Q: The target is a DUF403 domain-containing protein from the Parcubacteria group, possibly just one domain of it: MTHNKAAFYFANLGADVLRCALAAESKNAKEYHSSLDRAYSTLRHIEKENRHAAYEEGILLLRGLEYARASRTLPAFREELNAIIEPFAARLSFV

The starting binder is a nanobody: EVQLVESGGGLVQPGGSLTLSCAASGFTVSNYYMAWYRQAPGKKRELVAYIWIAGITVYMKSVKGRFTISRDNAKNSVYLQMNSLRAEDTAVYYCAARARYSADIYWGQGTLVTVSS

Computed backbone of the complex, before any changes:
């Protein structure tokens, strides 16, 4: 039995979003799409667990990635990513 | 002391437009992640639009293409331009702010938007 999986899933989501940003910057389409697929799969799991705050943070990360890629601002996005992920993941870890 | 004061809410017909304003004090809006949330009757508060410190804007699917978040650093303010309004957009709208490396969210008092024919 696991008590608080939301922090674990959110950390994995954040890691995959970071991998997406790095893959897009290096034009590695296979890594980008596989990491994106994992991130969305994790997000759907968070939604099913009825963790609305974690779901909204996940949407923020994935939509931010989408817009940063389209506007060619991926380096700025990547550098801001941990400033959002770290405090939220830490908050989710409390039981 | 951090304060956020929303204004611009009101009654509008479907298809109409409305601009919400959020005046910030106690911090500089360009150093914070700024957002609009909304809460419809009987529903949980939900994110609507978000602007990253770096200026990247994010929208929920339900409002993308109709709503625009912006900030004016000279006026230390954030705006939500709402176009093509629908009955489903009826809610109390909240301005929100979050600093880098903080999970704490500062909330405004909210401004009511009613979309009704």
């Amino acid at each position: 039995m696991t008590h608080n999986k939301a922090a674990f899933y959110f950390a994995n989501l954040g890691a995959d979003v970071l991998r997406c940003a790095l893959a897009a910057e290096s034009k590695n389409a296979k890594e980008y799409h596989s990491s994106l697929d994992r991130a969305y799969s994790t997000l759907r799991h968070i939604e099913k667990e009825n963790r609305h705050a974690a779901y909204e943070e996940g949407i923020l990360l994935l939509r931010g990635l989408e817009y940063a890629r389209a506007s060619r601002t991926l380096p700025a996005f990547r550098e801001e990513l941990n400033a959002i992920i770290e405090p939220f993941a830490a908050r989710l870890s409390f039981v | 002391e951090v304060q956020l004061v929303e204004s611009g809410g009101g009654l509008v017909q479907p298809g109409g437009s409305l601009t919400l304003s959020c005046a910030a004090s106690g911090f500089t809006v360009s150093n914070y992640y700024m957002a609009w949330y909304r809460q419809a009757p009987g529903k949980k508060r939900e994110l609507v639009a978000y602007i990253w410190i770096a200026g990247i804007t994010v929208y929920m699917k339900s409002v993308k293409g109709r709503f625009t978040i912006s900030r004016d650093n000279a006026k230390n303010s954030v705006y939500l331009q709402m176009n093509s309004l629908r009955a489903e957009d009826t809610a109390v709208y909240y301005c929100a702010a979050r600093a880098r490396y903080s999970a704490d969210i500062y909330w405004g008092q909210g401004t009511l938007v009613t979309v009704s024919s």

How does it sit?

A: Its CDR2 and nearby framework cover a helical surface that includes target Leu60, Tyr67, Phe77 and Ile84. CDR3 forms salt bridges to target Glu57, Glu80 and Arg91. Numbering is sequential along each chain, without an antibody scheme. All structures and effects here are model-based predictions, untested by experiment.

Q: What does Tyr101Leu do in CDR3?

A: Tyr101 rests against target Ala83, and their backbones share a hydrogen bond. The substitution is predicted to impair binding severely. No reliable pose emerges, though the ring may help position the loop.

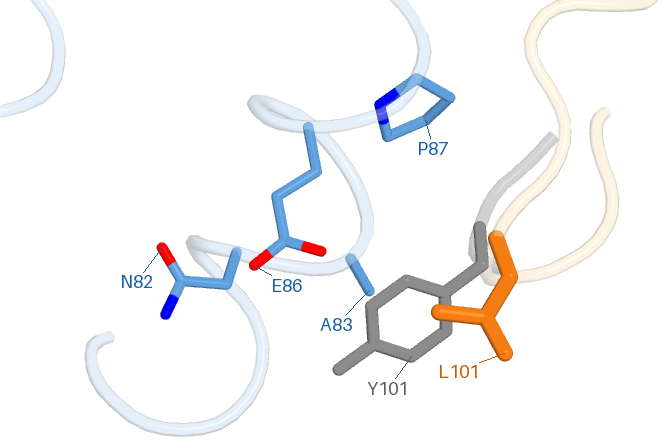
Tyr101Leu overlaid on the earlier pose, with the old side chain gray, the new one orange, and target Asn82, Ala83, Glu86 and Pro87 blue. Dashes in these pictures mark polar contacts in a single prediction; only those that persist from model to model count as bonds in the text.

Q: What about Ser102Gly with Asp104Glu?

A: In CDR3, Ser102 grazes target Ala83 and Pro87, while Asp104 pairs with target Arg91. Predicted binding is weaker, and the pose is uncertain. Glycine might loosen the loop, or the longer acid might fit poorly.

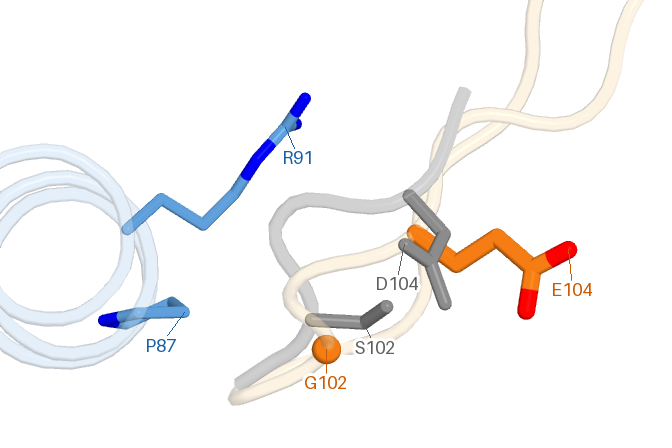
Ser102Gly and Asp104Glu beside target Pro87 and Arg91.

Q: And Arg98Gln?

A: Arg98 supplies CDR3's salt bridge to target Glu57. The mutant is predicted to bind far more weakly. It cannot be placed reliably, but losing the positive charge is a plausible cause.

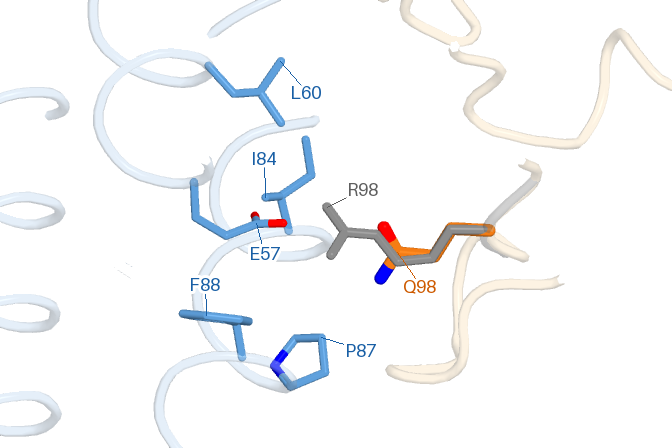
Arg98Gln overlaid on the earlier pose, near target Glu57, Leu60 and Ile84.

Q: How does Tyr33Trp fare with Tyr59Asn?

A: Tyr33 in CDR1 hydrogen-bonds to target Glu80 and touches Ile84; Tyr59 in CDR2 lies against target Tyr67. The pair is predicted to be deleterious. Without a dependable pose, contacts cannot say why.

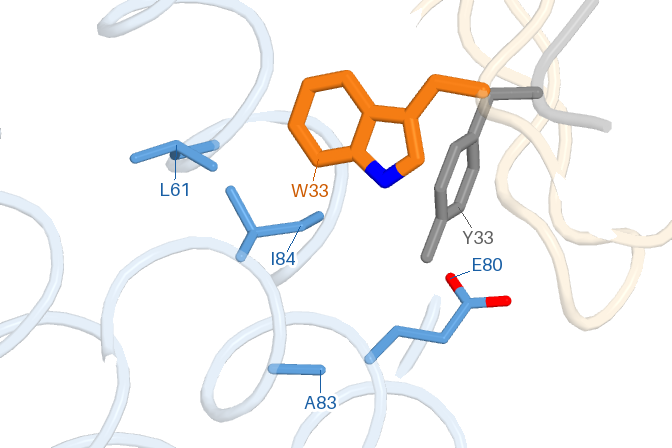
Tyr33Trp with target Leu61, Glu80, Ala83 and Ile84.

Q: What happens with Thr57Lys and Ile105Tyr?

A: Thr57 in CDR2 only brushes target Tyr67, and Ile105 in CDR3 has no lasting contact. Together the substitutions are predicted to improve binding, and this becomes the running best. Lys57 lies against target Tyr67, Tyr105 just reaches target Glu57, and binder Arg98 gains a hydrogen bond to the backbone of target Ile84. Lysine's long hydrocarbon stem may cover the ring better, though either substitution could be responsible.

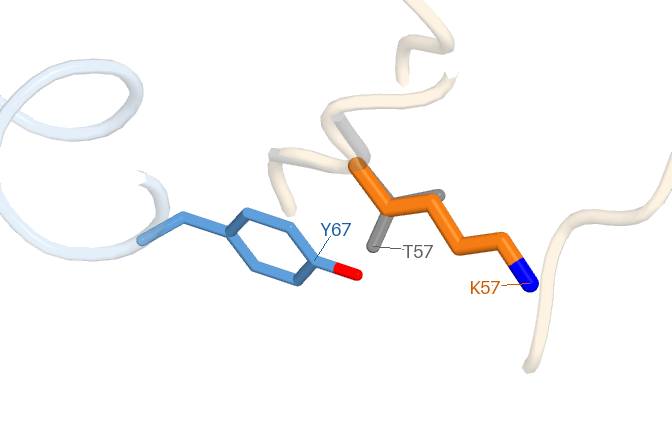
Thr57Lys beside target Tyr67.

Q: On that background, what does Ala103Val do?

A: Ala103 in CDR3 sits against target Pro87 and Arg91, and its backbone hydrogen-bonds to the latter. Predicted binding is much weaker. Valine touches target Pro87 and Phe88, but binder Asp104 loses its salt bridge to Arg91, and binder Glu46 approaches the like-charged target Glu56. The branched side chain probably displaces the loop.

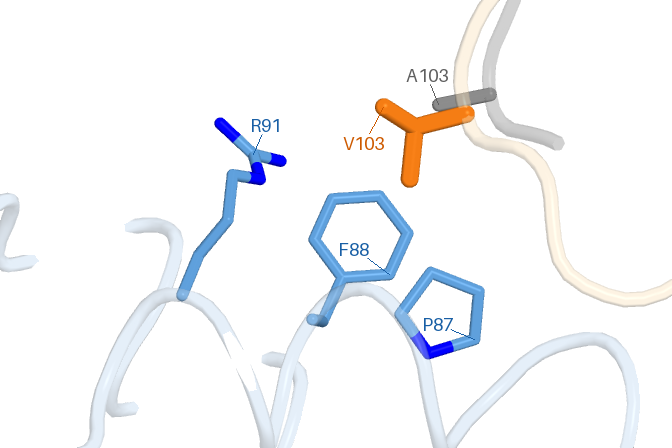
Ala103Val among target Pro87, Phe88 and Arg91.

Q: What about Ile56Leu with Arg100Tyr?

A: Ile56 in CDR2 contacts target Tyr67 and Phe77, and Arg100 in CDR3 leans on target Ala83. This mutant is predicted to bind far more weakly. No trustworthy pose shows whether altered shape or lost charge matters more.

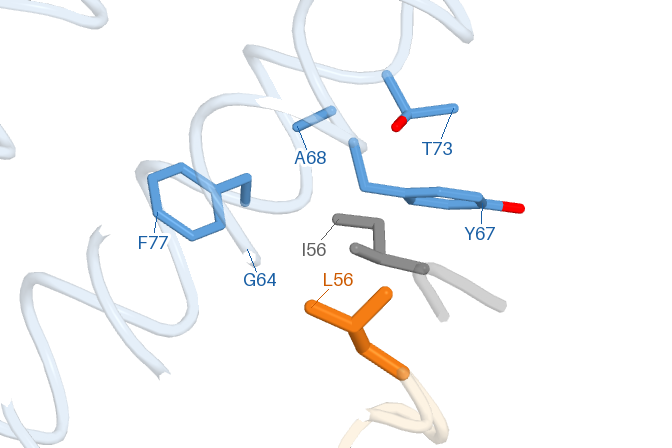
Ile56Leu near target Tyr67, Thr73 and Phe77.

Q: And Tyr33Trp with Tyr105Ile?

A: Tyr33 still engages target Glu80 and Ile84, while Tyr105 skims target Glu57. The combination is predicted to be strongly deleterious. Its placement is unresolved, so crowding by tryptophan is only a possible explanation.

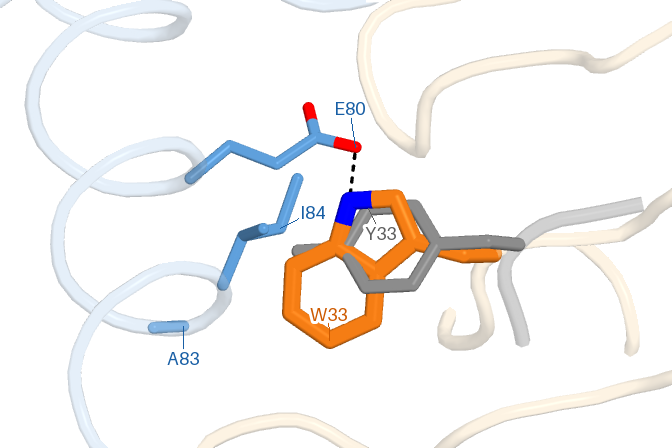
Tyr33Trp beside target Glu80, Ala83 and Ile84.

Q: How about Tyr33Lys with Ile53Tyr?

A: Both old residues hydrogen-bond to target Glu80, Ile53 through its backbone in CDR2. The pair is predicted to impair binding greatly, with no convincing pose. Offering that acid a positive charge is apparently insufficient in this combination.

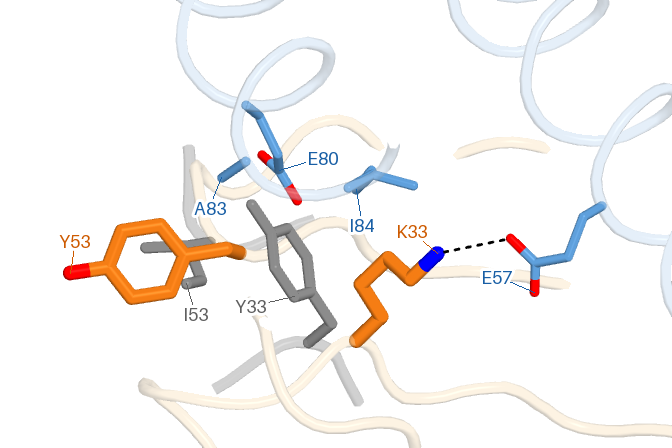
Tyr33Lys and Ile53Tyr with target Glu57, Glu80, Ala83 and Ile84.

Q: What do Ile56Met and Tyr101Arg do?

A: Ile56 touches target Tyr67 and Phe77; Tyr101 touches target Asn82 and Ala83, with a backbone hydrogen bond to Ala83. The pair is predicted to be neutral and is not kept. Met56 additionally reaches target Ala68, and Arg101 retains the backbone bond while forming a salt bridge to target Glu86. Binder Arg100 loses contact with Ala83, however, so gains and losses may cancel.

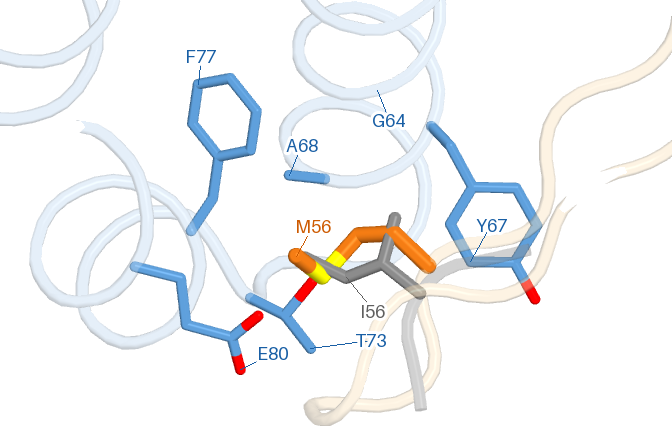
Ile56Met near target Tyr67, Ala68 and Phe77.

Q: What about Trp52Phe?

A: Trp52 in CDR2 nestles against target Phe77, Glu80 and Ile84. Predicted binding is stronger, making this the running best. Phenylalanine holds those contacts and also meets target Leu60. Binder Ile56 reaches target Thr73, and new hydrogen bonds join binder Tyr105 to target Glu57 and the binder's Arg45 backbone to target His52. The smaller ring may let the surrounding interface settle closer.

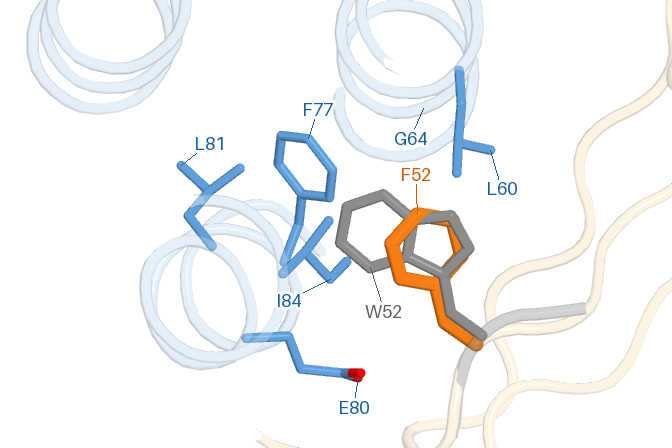
Trp52Phe among target Leu60, Phe77, Glu80 and Ile84.

Q: And Thr28Ser?

A: Thr28 in CDR1 makes no persistent contact. Predicted binding is essentially unchanged, and the running best stands. Serine makes none either, which probably explains the indifference.

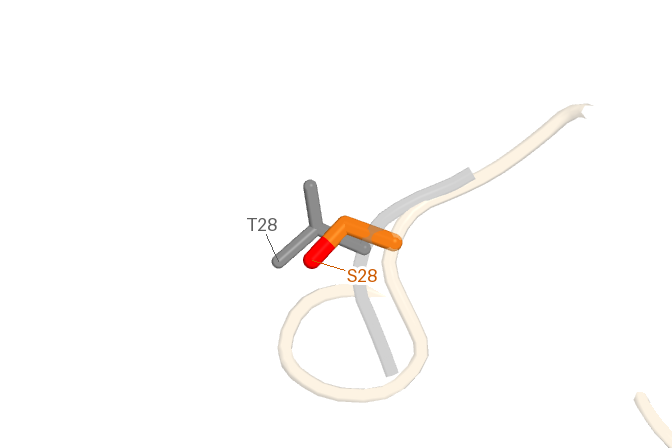
Thr28Ser, with no target residue close enough to draw.

Q: What does Tyr33Trp do alone?

A: Tyr33 hydrogen-bonds to target Glu80 and lies against it and Ile84. The mutant is predicted to bind more weakly. Tryptophan preserves these contacts and adds target Ala83, but CDR2 contacts rearrange: binder Ile56 leaves target Thr73, and binder Tyr59 leaves target Tyr67. Extra bulk here may disturb the fit elsewhere.

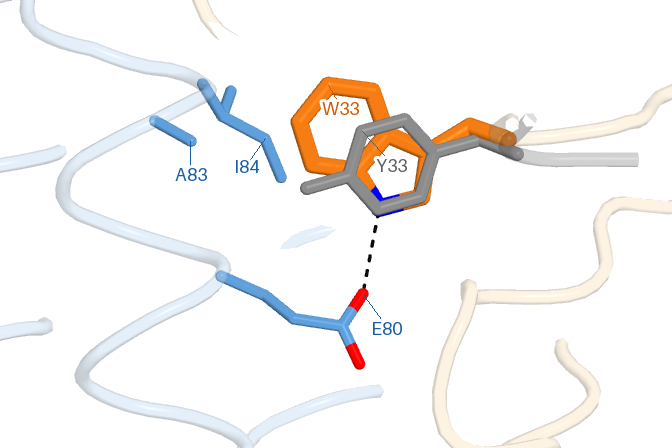
Tyr33Trp near target Glu80, Ala83 and Ile84.

Q: How does Phe52His fare with Ala54Tyr?

A: Phe52 contacts target Leu60, Phe77, Glu80 and Ile84, and the backbone of its CDR2 neighbour Ala54 hydrogen-bonds to Glu80. Predicted binding is far weaker, and no clear pose results. Histidine may be too polar for that patch, or tyrosine too large for its position.

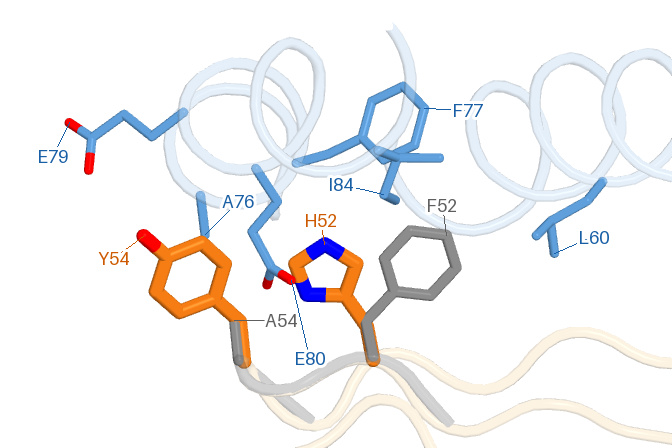
Phe52His and Ala54Tyr overlaid on the earlier pose, near target Leu60, Phe77, Glu80 and Ile84.

Q: What about Tyr33His with Tyr105Ile?

A: Tyr33 hydrogen-bonds to target Glu80, and Tyr105 to target Glu57. The pair is predicted to be deleterious. His33 only grazes Glu80, Ile105 has no stable contact, and binder Ile53 and Tyr101 lose backbone hydrogen bonds. Losing tyrosine's hold on Glu57 may contribute, but this mutant does not isolate that effect.

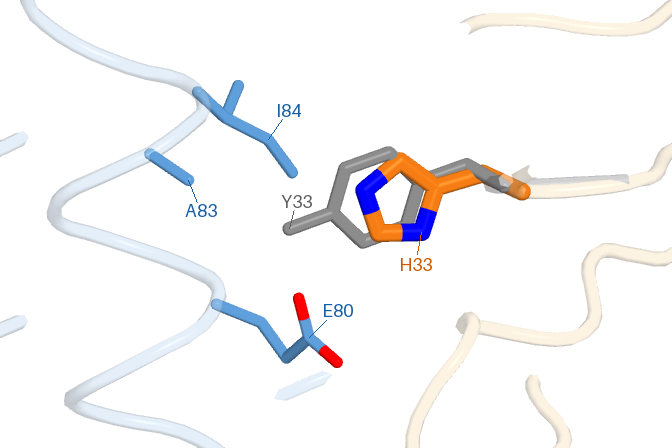
Tyr33His beside target Glu80, Ala83 and Ile84.

Q: And Asn31Ser with Tyr33Asn?

A: In CDR1, Asn31 has no regular partner, while Tyr33 engages target Glu80 and Ile84. The mutant is predicted to bind more tightly and becomes the running best. The contacts do not explain this: Ser31 stays unengaged, Asn33 scarcely reaches Glu80, and binder Ile53 and Tyr101 again lose backbone hydrogen bonds. Neither substitution can be credited separately.

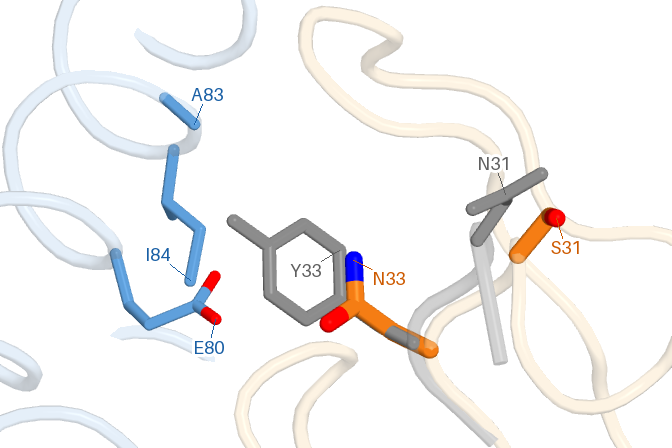
Tyr33Asn and Asn31Ser with target Glu80, Ala83 and Ile84.

Q: Which design is best overall?

A: The one carrying Asn31Ser, Tyr33Asn, Trp52Phe, Thr57Lys and Ile105Tyr, which has a confidently modelled interface and is predicted to bind far more tightly than the start: EVQLVESGGGLVQPGGSLTLSCAASGFTVSSYNMAWYRQAPGKKRELVAYIFIAGIKVYMKSVKGRFTISRDNAKNSVYLQMNSLRAEDTAVYYCAARARYSADYYWGQGTLVTVSS

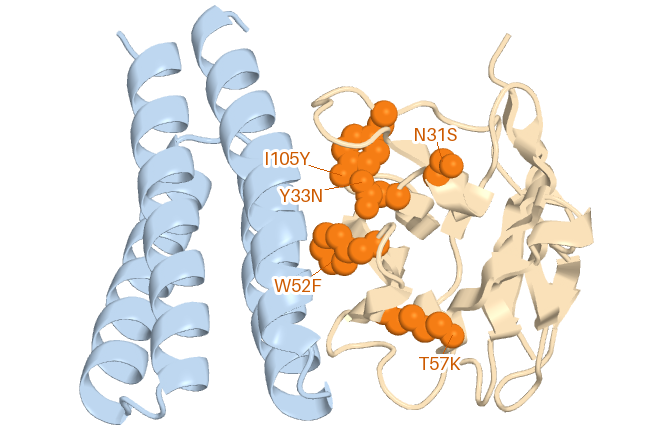
The final complex, with the target pale blue, the binder pale orange, and side chains that differ from the start as orange spheres.

Q: What does this target want from a binder?

A: The predictions favor a hydrophobic CDR2 face, with binder Tyr50, Phe52, Ile56, Val58 and Tyr59 covering target Leu60, Tyr67, Phe77 and Ile84. Phenylalanine suits binder position 52 better than tryptophan. In CDR3, they favor Arg98 and Tyr105 facing target Glu57, Arg100 facing target Glu80, and Asp104 facing target Arg91, although of these only Arg98 is varied alone.

They disfavor tryptophan at binder position 33, glutamine at 98, leucine at 101 and valine in place of the small Ala103. Compact asparagine is favored at 33, at least alongside Ser31. Overall, they favor side chains that preserve the surrounding fit over larger ones that merely add a local contact.